The UPF0145 protein BCT11_17495 from Vibrio presents a binder with a chemically mixed site. Its surface is built mostly from β-strands, where nonpolar side chains lie among hydroxyl groups, carboxylates and exposed backbone. A partner has to cover the nonpolar patches while compensating the polar groups for the water they lose.

Target sequence: MNLEKILMSTTNSIIDGFYIAENKGIVTSSVVSGTNIFRDVFAGFRDVIGGKSQSYTNKIEEIKLEALEGLKTQAIDKSCNAILGVSIDVDEISGGGKSMLMVTAVGTAVVAKSRS

The starting design is a 67-residue minibinder with three helices: DEEEKARLVRKARRAWRPLRKKALLMIEQGEPTEDIIREVKRLARRQGVDSSLERSIVRFVREEAAQ

Predicted complex (target, then binder):
């Protein structure tokens, strides 16, 4: 099943014309940013004009997309075609003088079938 | 169900720290990068972390080794 074909929703509701044939349970995907998060922030500071917050925002979006792709992979591994109730948590983790971002995506993998 | 989602988020956060600590220790001891990767994969699988987190620790090791 192509990853782009996995339906994802933040709600527990099935879209019109579909029903849940199987509920395969909760799936998770956690991604941690690389070791360079502080360097990325300081590079944006040296560019001064708005670059700092844009670099930070871009990094968060990159990691969010990776976590969502991981959820799709988990759904495919369970032979599911949809993920409901998707939620994303973004955490900043510190350690060793470095700051990292952790994004954890969670959802419920289901088999959705059309009503015929 | 919201509590279970929150529990899984906390579990993932708690799983990261020992993996990072082990990786950094092995790096400091001069272990070959591929041996470090093999070990952190083993630990991640024992902890039952998802494959995205396993890839994250592998990426962390490779990035640290490149410095």
């Amino acid at each position: 099943m192509n990853l782009e074909k996995i339906l994802m929703s933040t709600t527990n509701s099935i879209i019109d014309g579909f029903y849940i044939a199987e509920n395969k349970g909760i799936v998770t995907s956690s991604v941690v940013s690389g070791t360079n998060i502080f360097r990325d922030v300081f590079a944006g500071f040296r560019d001064v004009i708005g670059g700092k917050s844009q670099s930070y925002t871009n990094k968060i979006e990159e990691i969010k997309l990776e976590a969502l792709e991981g959820l799709k992979t988990q759904a495919i591994d369970k032979s599911c075609n949809a993920i409901l109730g998707v939620s994303i948590d973004v955490d900043e983790i510190s350690g060793g003088g470095k700051s990292m971002l952790m994004v954890t995506a969670v959802g419920t993998a289901v088999v959705a079938k059309s009503r015929s | 169900d919201e509590e279970e989602k929150a529990r899984l988020v906390r579990k993932a956060r708690r799983a990261w720290r020992p993996l990072r600590k082990k990786a950094l220790l092995m790096i400091e001891q001069g272990e070959p990068t591929e041996d470090i990767i093999r070990e952190v994969k083993r630990l991640a699988r024992r902890q039952g972390v998802d494959s995205s987190l396993e890839r994250s620790i592998v990426r962390f090791v490779r990035e640290e080794a490149a410095q």

All structures and binding outcomes here come from computational prediction, not measurement. Each variant is made from, and compared with, the working design, which is the best so far and initially the starting sequence. Mutations are always in the binder.

The first variant combines Arg13→Met in helix 1 with Arg59→Glu in helix 3. Arg13 forms a salt bridge with target Asp91, while Arg59 pairs with target Glu66 and hydrogen-bonds to the backbone of target Val32. Predicted affinity decreases sharply. Met13 rests against target Asp91, Ile93 and Met102, and Glu59 finds no lasting partner. The lost charge pairs are a likely cause, though the mutations cannot be judged separately.

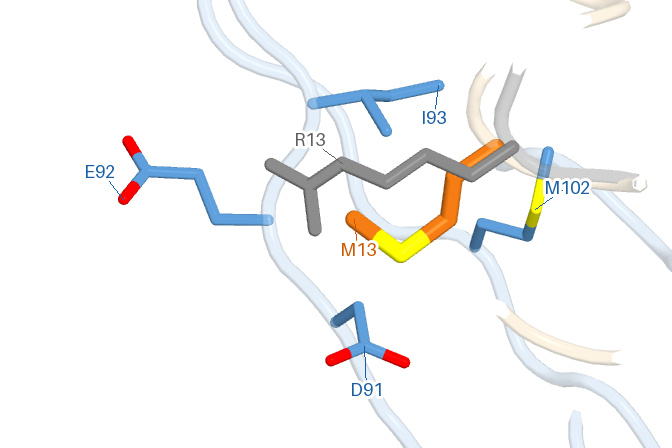
Arg13→Met near target Asp91, Ile93 and Met102, with the old side chain in gray, the new one in orange and target residues in blue. Throughout, dashed lines are the polar contacts of just the one model drawn; a bond that most other predictions lack is treated as absent in the text.

Arg20→Lys in helix 1 is paired with Leu53→Met in helix 3. Arg20 touches target Gly95 and hydrogen-bonds to its backbone; Leu53 lies against target Ser30, and their backbones share a hydrogen bond. The modelled interaction gets much weaker. Met53 keeps the leucine's contacts, whereas Lys20 leaves Gly95 for target Met100. The shorter reach of lysine may matter, as may the flexibility of methionine.

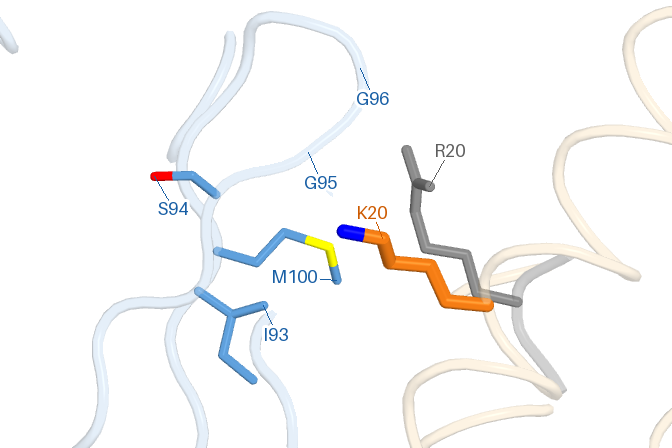
Arg20→Lys with target Ile93, Gly95 and Met100.

Lys5→Trp replaces a helix 1 residue that hydrogen-bonds to the backbone of target Gly85 and touches target Val106. With it, Phe60→Asn replaces a helix 3 ring lying on target Thr35 and Met100. Predicted affinity falls steeply. The binder cannot be placed reliably, so blaming the lost amine or the lost ring packing is only an inference.

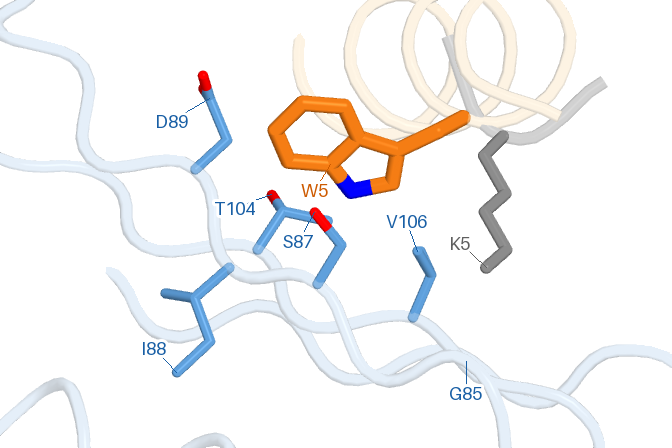
Lys5→Trp with target Gly85, Asp89 and Val106.

Leu8→Ala shortens a helix 1 side chain that covers target Ile26 and Thr28, and Ala65→Met lengthens one in helix 3 that has no regular target contact. Predicted affinity is essentially unchanged, and neither mutation is kept. Ala8 only grazes Thr28, and Met65 gains no partner, which suggests that the leucine's packing contributes little.

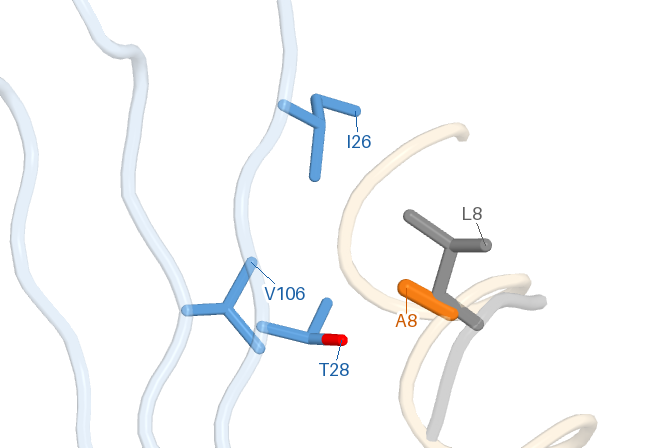
Leu8→Ala with target Ile26, Thr28 and Val106.

Arg17→Ala, at a helix 1 position outside the interface, accompanies Asp50→Glu in the loop before helix 3. Asp50 sits against target Thr28 and Ser29 and hydrogen-bonds to the backbone of target Ser30. The modelled interaction gets weaker. Glu50 retains these contacts, while binder Ser52 loses its packing against Ser29 and gains a hydrogen bond to the Ser30 backbone. The longer side chain may shift the loop, but the contacts offer no clear explanation.

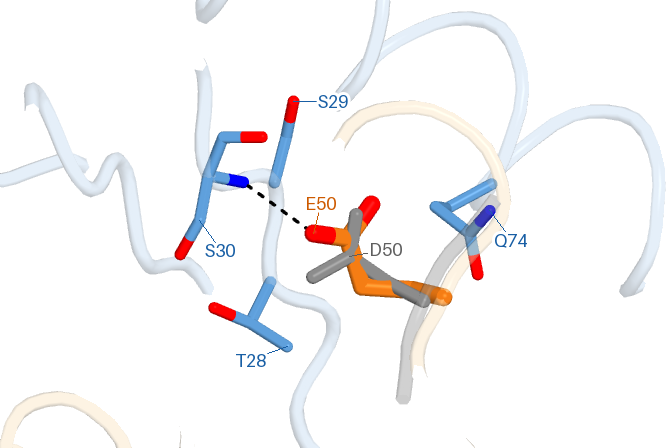
Asp50→Glu with target Thr28, Ser29 and Ser30.

Leu8→Phe and Val9→Asn alter neighbours in helix 1. Leu8 contacts target Ile26 and Thr28, and Val9 contacts target Asp89 and Thr104. A large decrease in predicted affinity follows, with no dependable binding geometry. Burying a polar amide in place of valine could be costly, and the ring at position 8 could add crowding.

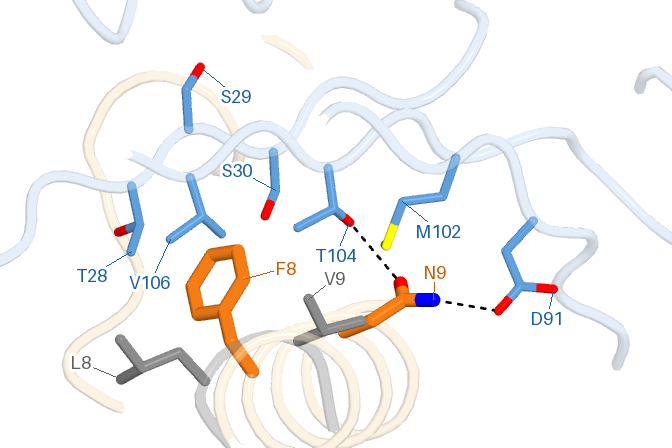
Val9→Asn and Leu8→Phe with target Thr28, Thr104 and Val106.

Arg13→Tyr and Glu64→Gln each neutralize a charge. Arg13 pairs with target Asp91, while Glu64, in helix 3, pairs with target Lys98 and touches target Thr35. The modelled interaction becomes far weaker, and the binder's position is uncertain. Neither replacement can form a salt bridge, which plausibly accounts for the loss.

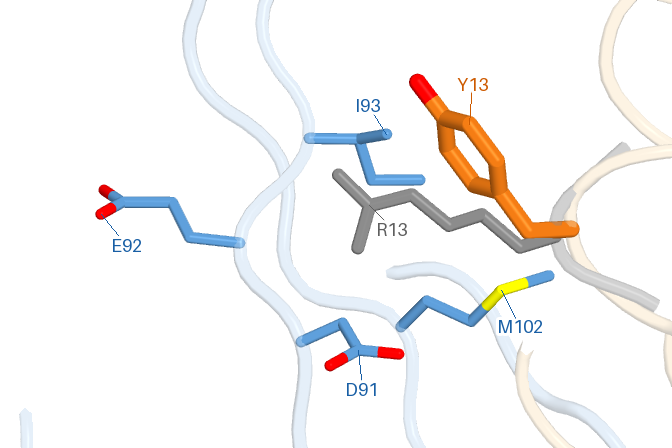
Arg13→Tyr, overlaid on the earlier design's pose, with target Asp91, Ile93 and Met102.

Asp50→Pro changes the loop residue lying along target Thr28, Ser29 and Ser30, and Phe60→Lys changes the ring over target Thr35 and Met100. Predicted affinity decreases greatly. No trustworthy complex emerges, but chemistry suggests possible causes: proline restricts the loop and lacks a hydrogen-bonding side chain, while lysine brings a charge next to the nonpolar Met100.

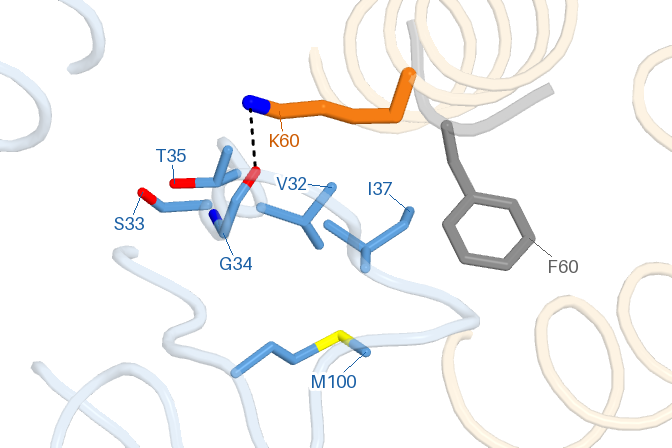
Phe60→Lys with target Val32, Thr35 and Met100.

Ala12→Met enlarges a helix 1 residue that only brushes target Ser30, Met102 and Thr104. Alongside it, Asp50→Arg reverses the charge of the residue bonded to the Ser30 backbone. The modelled interaction gets much weaker, and the binder has no well-defined placement. Arginine cannot replace aspartate as a hydrogen-bond acceptor, and both larger side chains may crowd the region around Ser30.

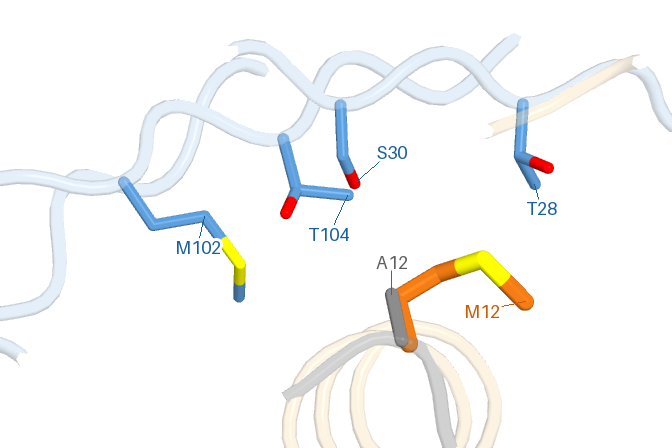
Ala12→Met with target Ser30, Met102 and Thr104.

Arg13→Asp reverses the charge that pairs with target Asp91, and Leu53→Met again changes the residue against target Ser30. Predicted affinity decreases. Asp13 makes only glancing contact with target Ile93 and Met102, and Met53 keeps the backbone hydrogen bond but loses the packing. Binder Lys5 and Leu8 also lose their packing against target Val106 and Ile26, respectively. Repulsion from Asp91 may be loosening helix 1.

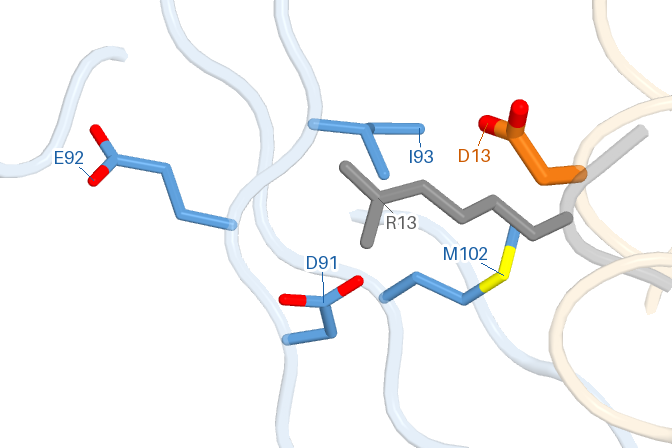
Arg13→Asp with target Asp91, Ile93 and Met102.

Leu8→Tyr, over target Ile26 and Thr28, is combined with Asp50→Glu, beside target Thr28, Ser29 and Ser30. The result is a weaker modelled interaction. Tyr8 keeps the leucine's partners, but Glu50 no longer lies against Thr28, and binder Trp16 loses contact with target Met100. Both variants containing Glu50 lose ground, hinting that aspartate's length fits better, although neither isolates that mutation.

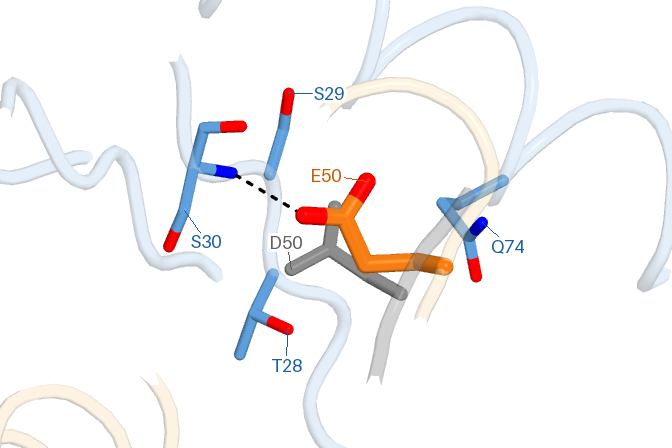
Asp50→Glu with target Thr28, Ser29, Ser30 and Gln74.

Ala12→Gln and Pro18→Gln both fall in helix 1. Ala12 lightly touches target Ser30, Met102 and Thr104, while Pro18 has no persistent target contact. Predicted affinity increases, and this variant becomes the working design. Gln12 hydrogen-bonds to Ser30, and binder Asp50 gains a hydrogen bond to target Thr28. Glutamine appears to supply a polar partner for a hydroxyl that alanine cannot satisfy. Gln18 stays off the interface, but removing proline may steady the helix, so either mutation could contribute.

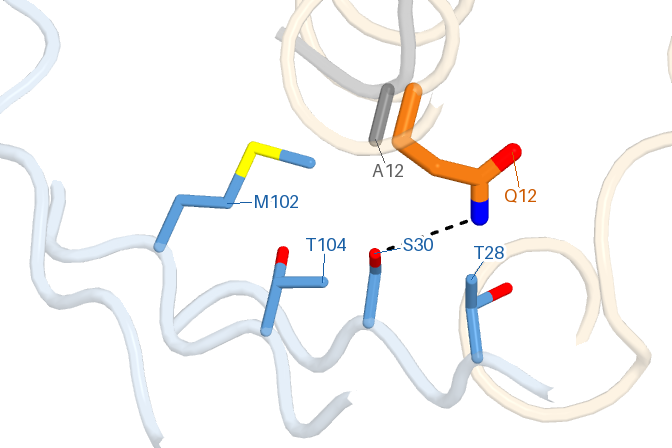
Ala12→Gln with target Thr28, Ser30, Met102 and Thr104.

Arg13→Val and Glu63→Tyr are made on this new background. Here Arg13 forms salt bridges with target Asp89 and Asp91 and lies against target Met102, while Glu63, in helix 3, just reaches target Gly34. The modelled interaction gets weaker. Val13 contacts target Ile93 and Met102, and Tyr63 rests on target Thr35, but this packing apparently does not repay the lost salt bridges.

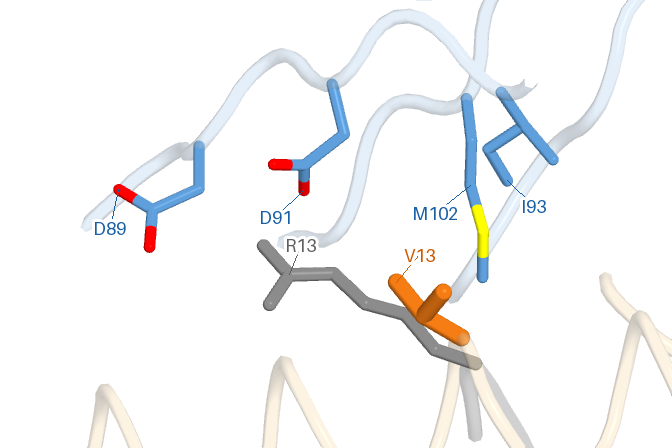
Arg13→Val with target Asp89, Asp91, Ile93 and Met102.

Arg13→Lys changes the cation facing target Asp89, Asp91 and Met102, and Lys41→Leu alters a helix 2 position outside the interface. The modelled interaction gets stronger, and both mutations join the working design. Lys13 preserves the arginine's salt bridges and packing, and Leu41 does not engage the target. Binder Val9 gains contact with target Val106, and binder Asp50 adds packing and a hydrogen bond with target Ser30. Meanwhile, binder Gln12 loses its hydrogen bond to Ser30, and binder Leu8 leaves target Thr28. Lysine may let the binder settle differently, though an indirect effect of Leu41 is also possible.

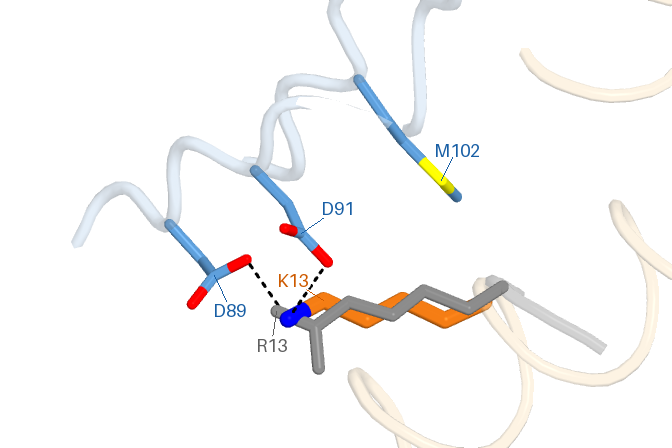
Arg13→Lys with target Asp89, Asp91 and Met102.

Val9→Ile adds a carbon to the side chain touching target Asp89, Thr104 and Val106, while Leu24→Glu changes a helix 1 residue with no lasting target contact. Predicted affinity stays about level, so the working design is retained. Ile9 keeps Asp89 and Thr104 but loses Val106, and binder Leu8 regains target Thr28. These small packing changes may offset each other.

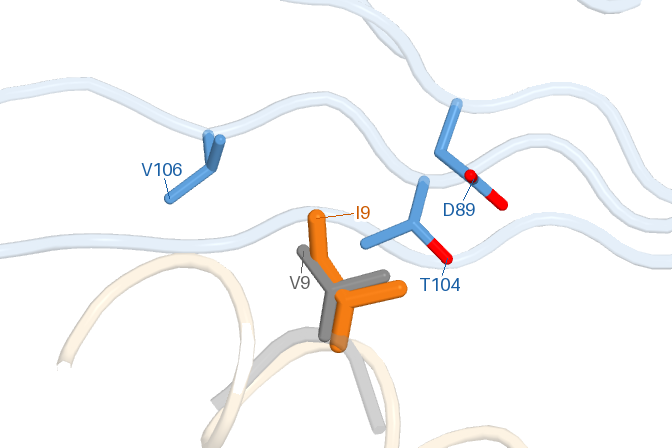
Val9→Ile with target Asp89, Thr104 and Val106.

Leu24→Glu, away from the interface, is also tested with Ser52→Ala in helix 3. Ser52 hydrogen-bonds to target Ser29 and lies against both it and target Ser30. The modelled interaction is about as strong as before, and the variant is not adopted. Ala52 keeps the packing without the hydrogen bond, suggesting that this bond offers little advantage over bonding to water.

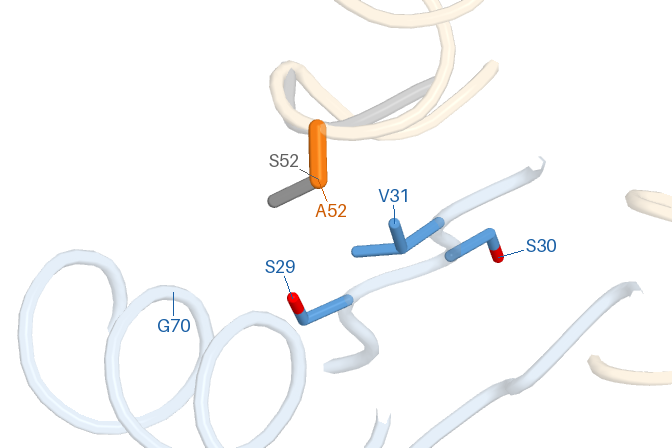
Ser52→Ala with target Ser29, Ser30 and Val31.

Val9→Lys puts a charge on the residue contacting target Asp89, Thr104 and Val106, and Lys13→Glu reverses the charge paired with target Asp89 and Asp91. Predicted affinity drops sharply, and no reliable arrangement of the complex is found. Glu13 is probably repelled by the aspartates, and lysine may fit poorly in the space that valine fills.

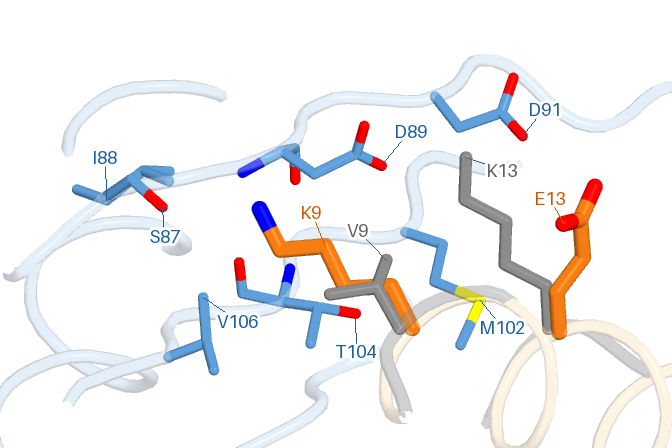
Lys13→Glu and Val9→Lys, overlaid on the earlier design's pose, with target Asp89, Asp91, Thr104 and Val106.

The best design overall carries Ala12→Gln, Arg13→Lys, Pro18→Gln and Lys41→Leu. It has a confidently modelled interface and higher predicted affinity than the starting design.

Final sequence: DEEEKARLVRKQKRAWRQLRKKALLMIEQGEPTEDIIREVLRLARRQGVDSSLERSIVRFVREEAAQ

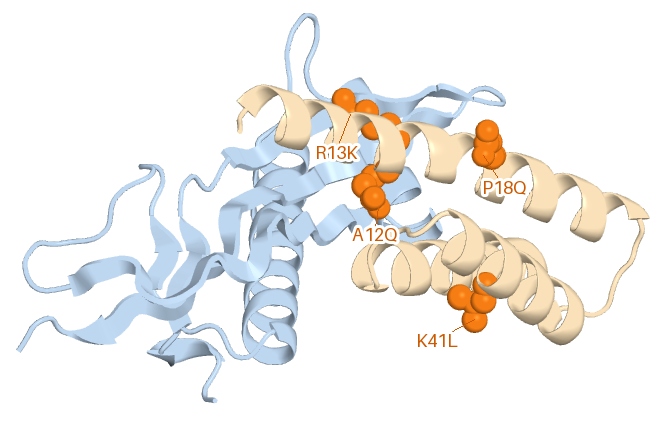
The whole final complex, with the target in pale blue, the binder in pale orange and side chains that differ from the start as orange spheres.

The predictions favor a binder that meets this site with helix 1, helix 3 and the loop preceding helix 3. Because mutations come in pairs, preferences at single positions remain inferences. The most consistent is a positive charge at binder position 13, facing target Asp89 and Asp91: every variant with a neutral or acidic residue there has lower predicted affinity. Aspartate is similarly favored at binder position 50, along target Thr28 to Ser30, over glutamate, proline or arginine. In helix 1, the predictions also favor a compact nonpolar valine or isoleucine at position 9, and glutamine at 12 together with removal of the proline at 18.

The best design further uses binder Trp16 to cover target Val32, Met100 and Met102, although that position is never varied. Binder Lys5, Arg20, Leu53, Arg59, Phe60 and Glu64 are worth preserving, since each is replaced only in variants with weaker modelled binding. Positions 8 and 52 appear to tolerate alanine. Overall, the predictions argue against aromatic rings at position 8, polar or charged replacements at 9 and 60, and trading salt bridges for nonpolar packing.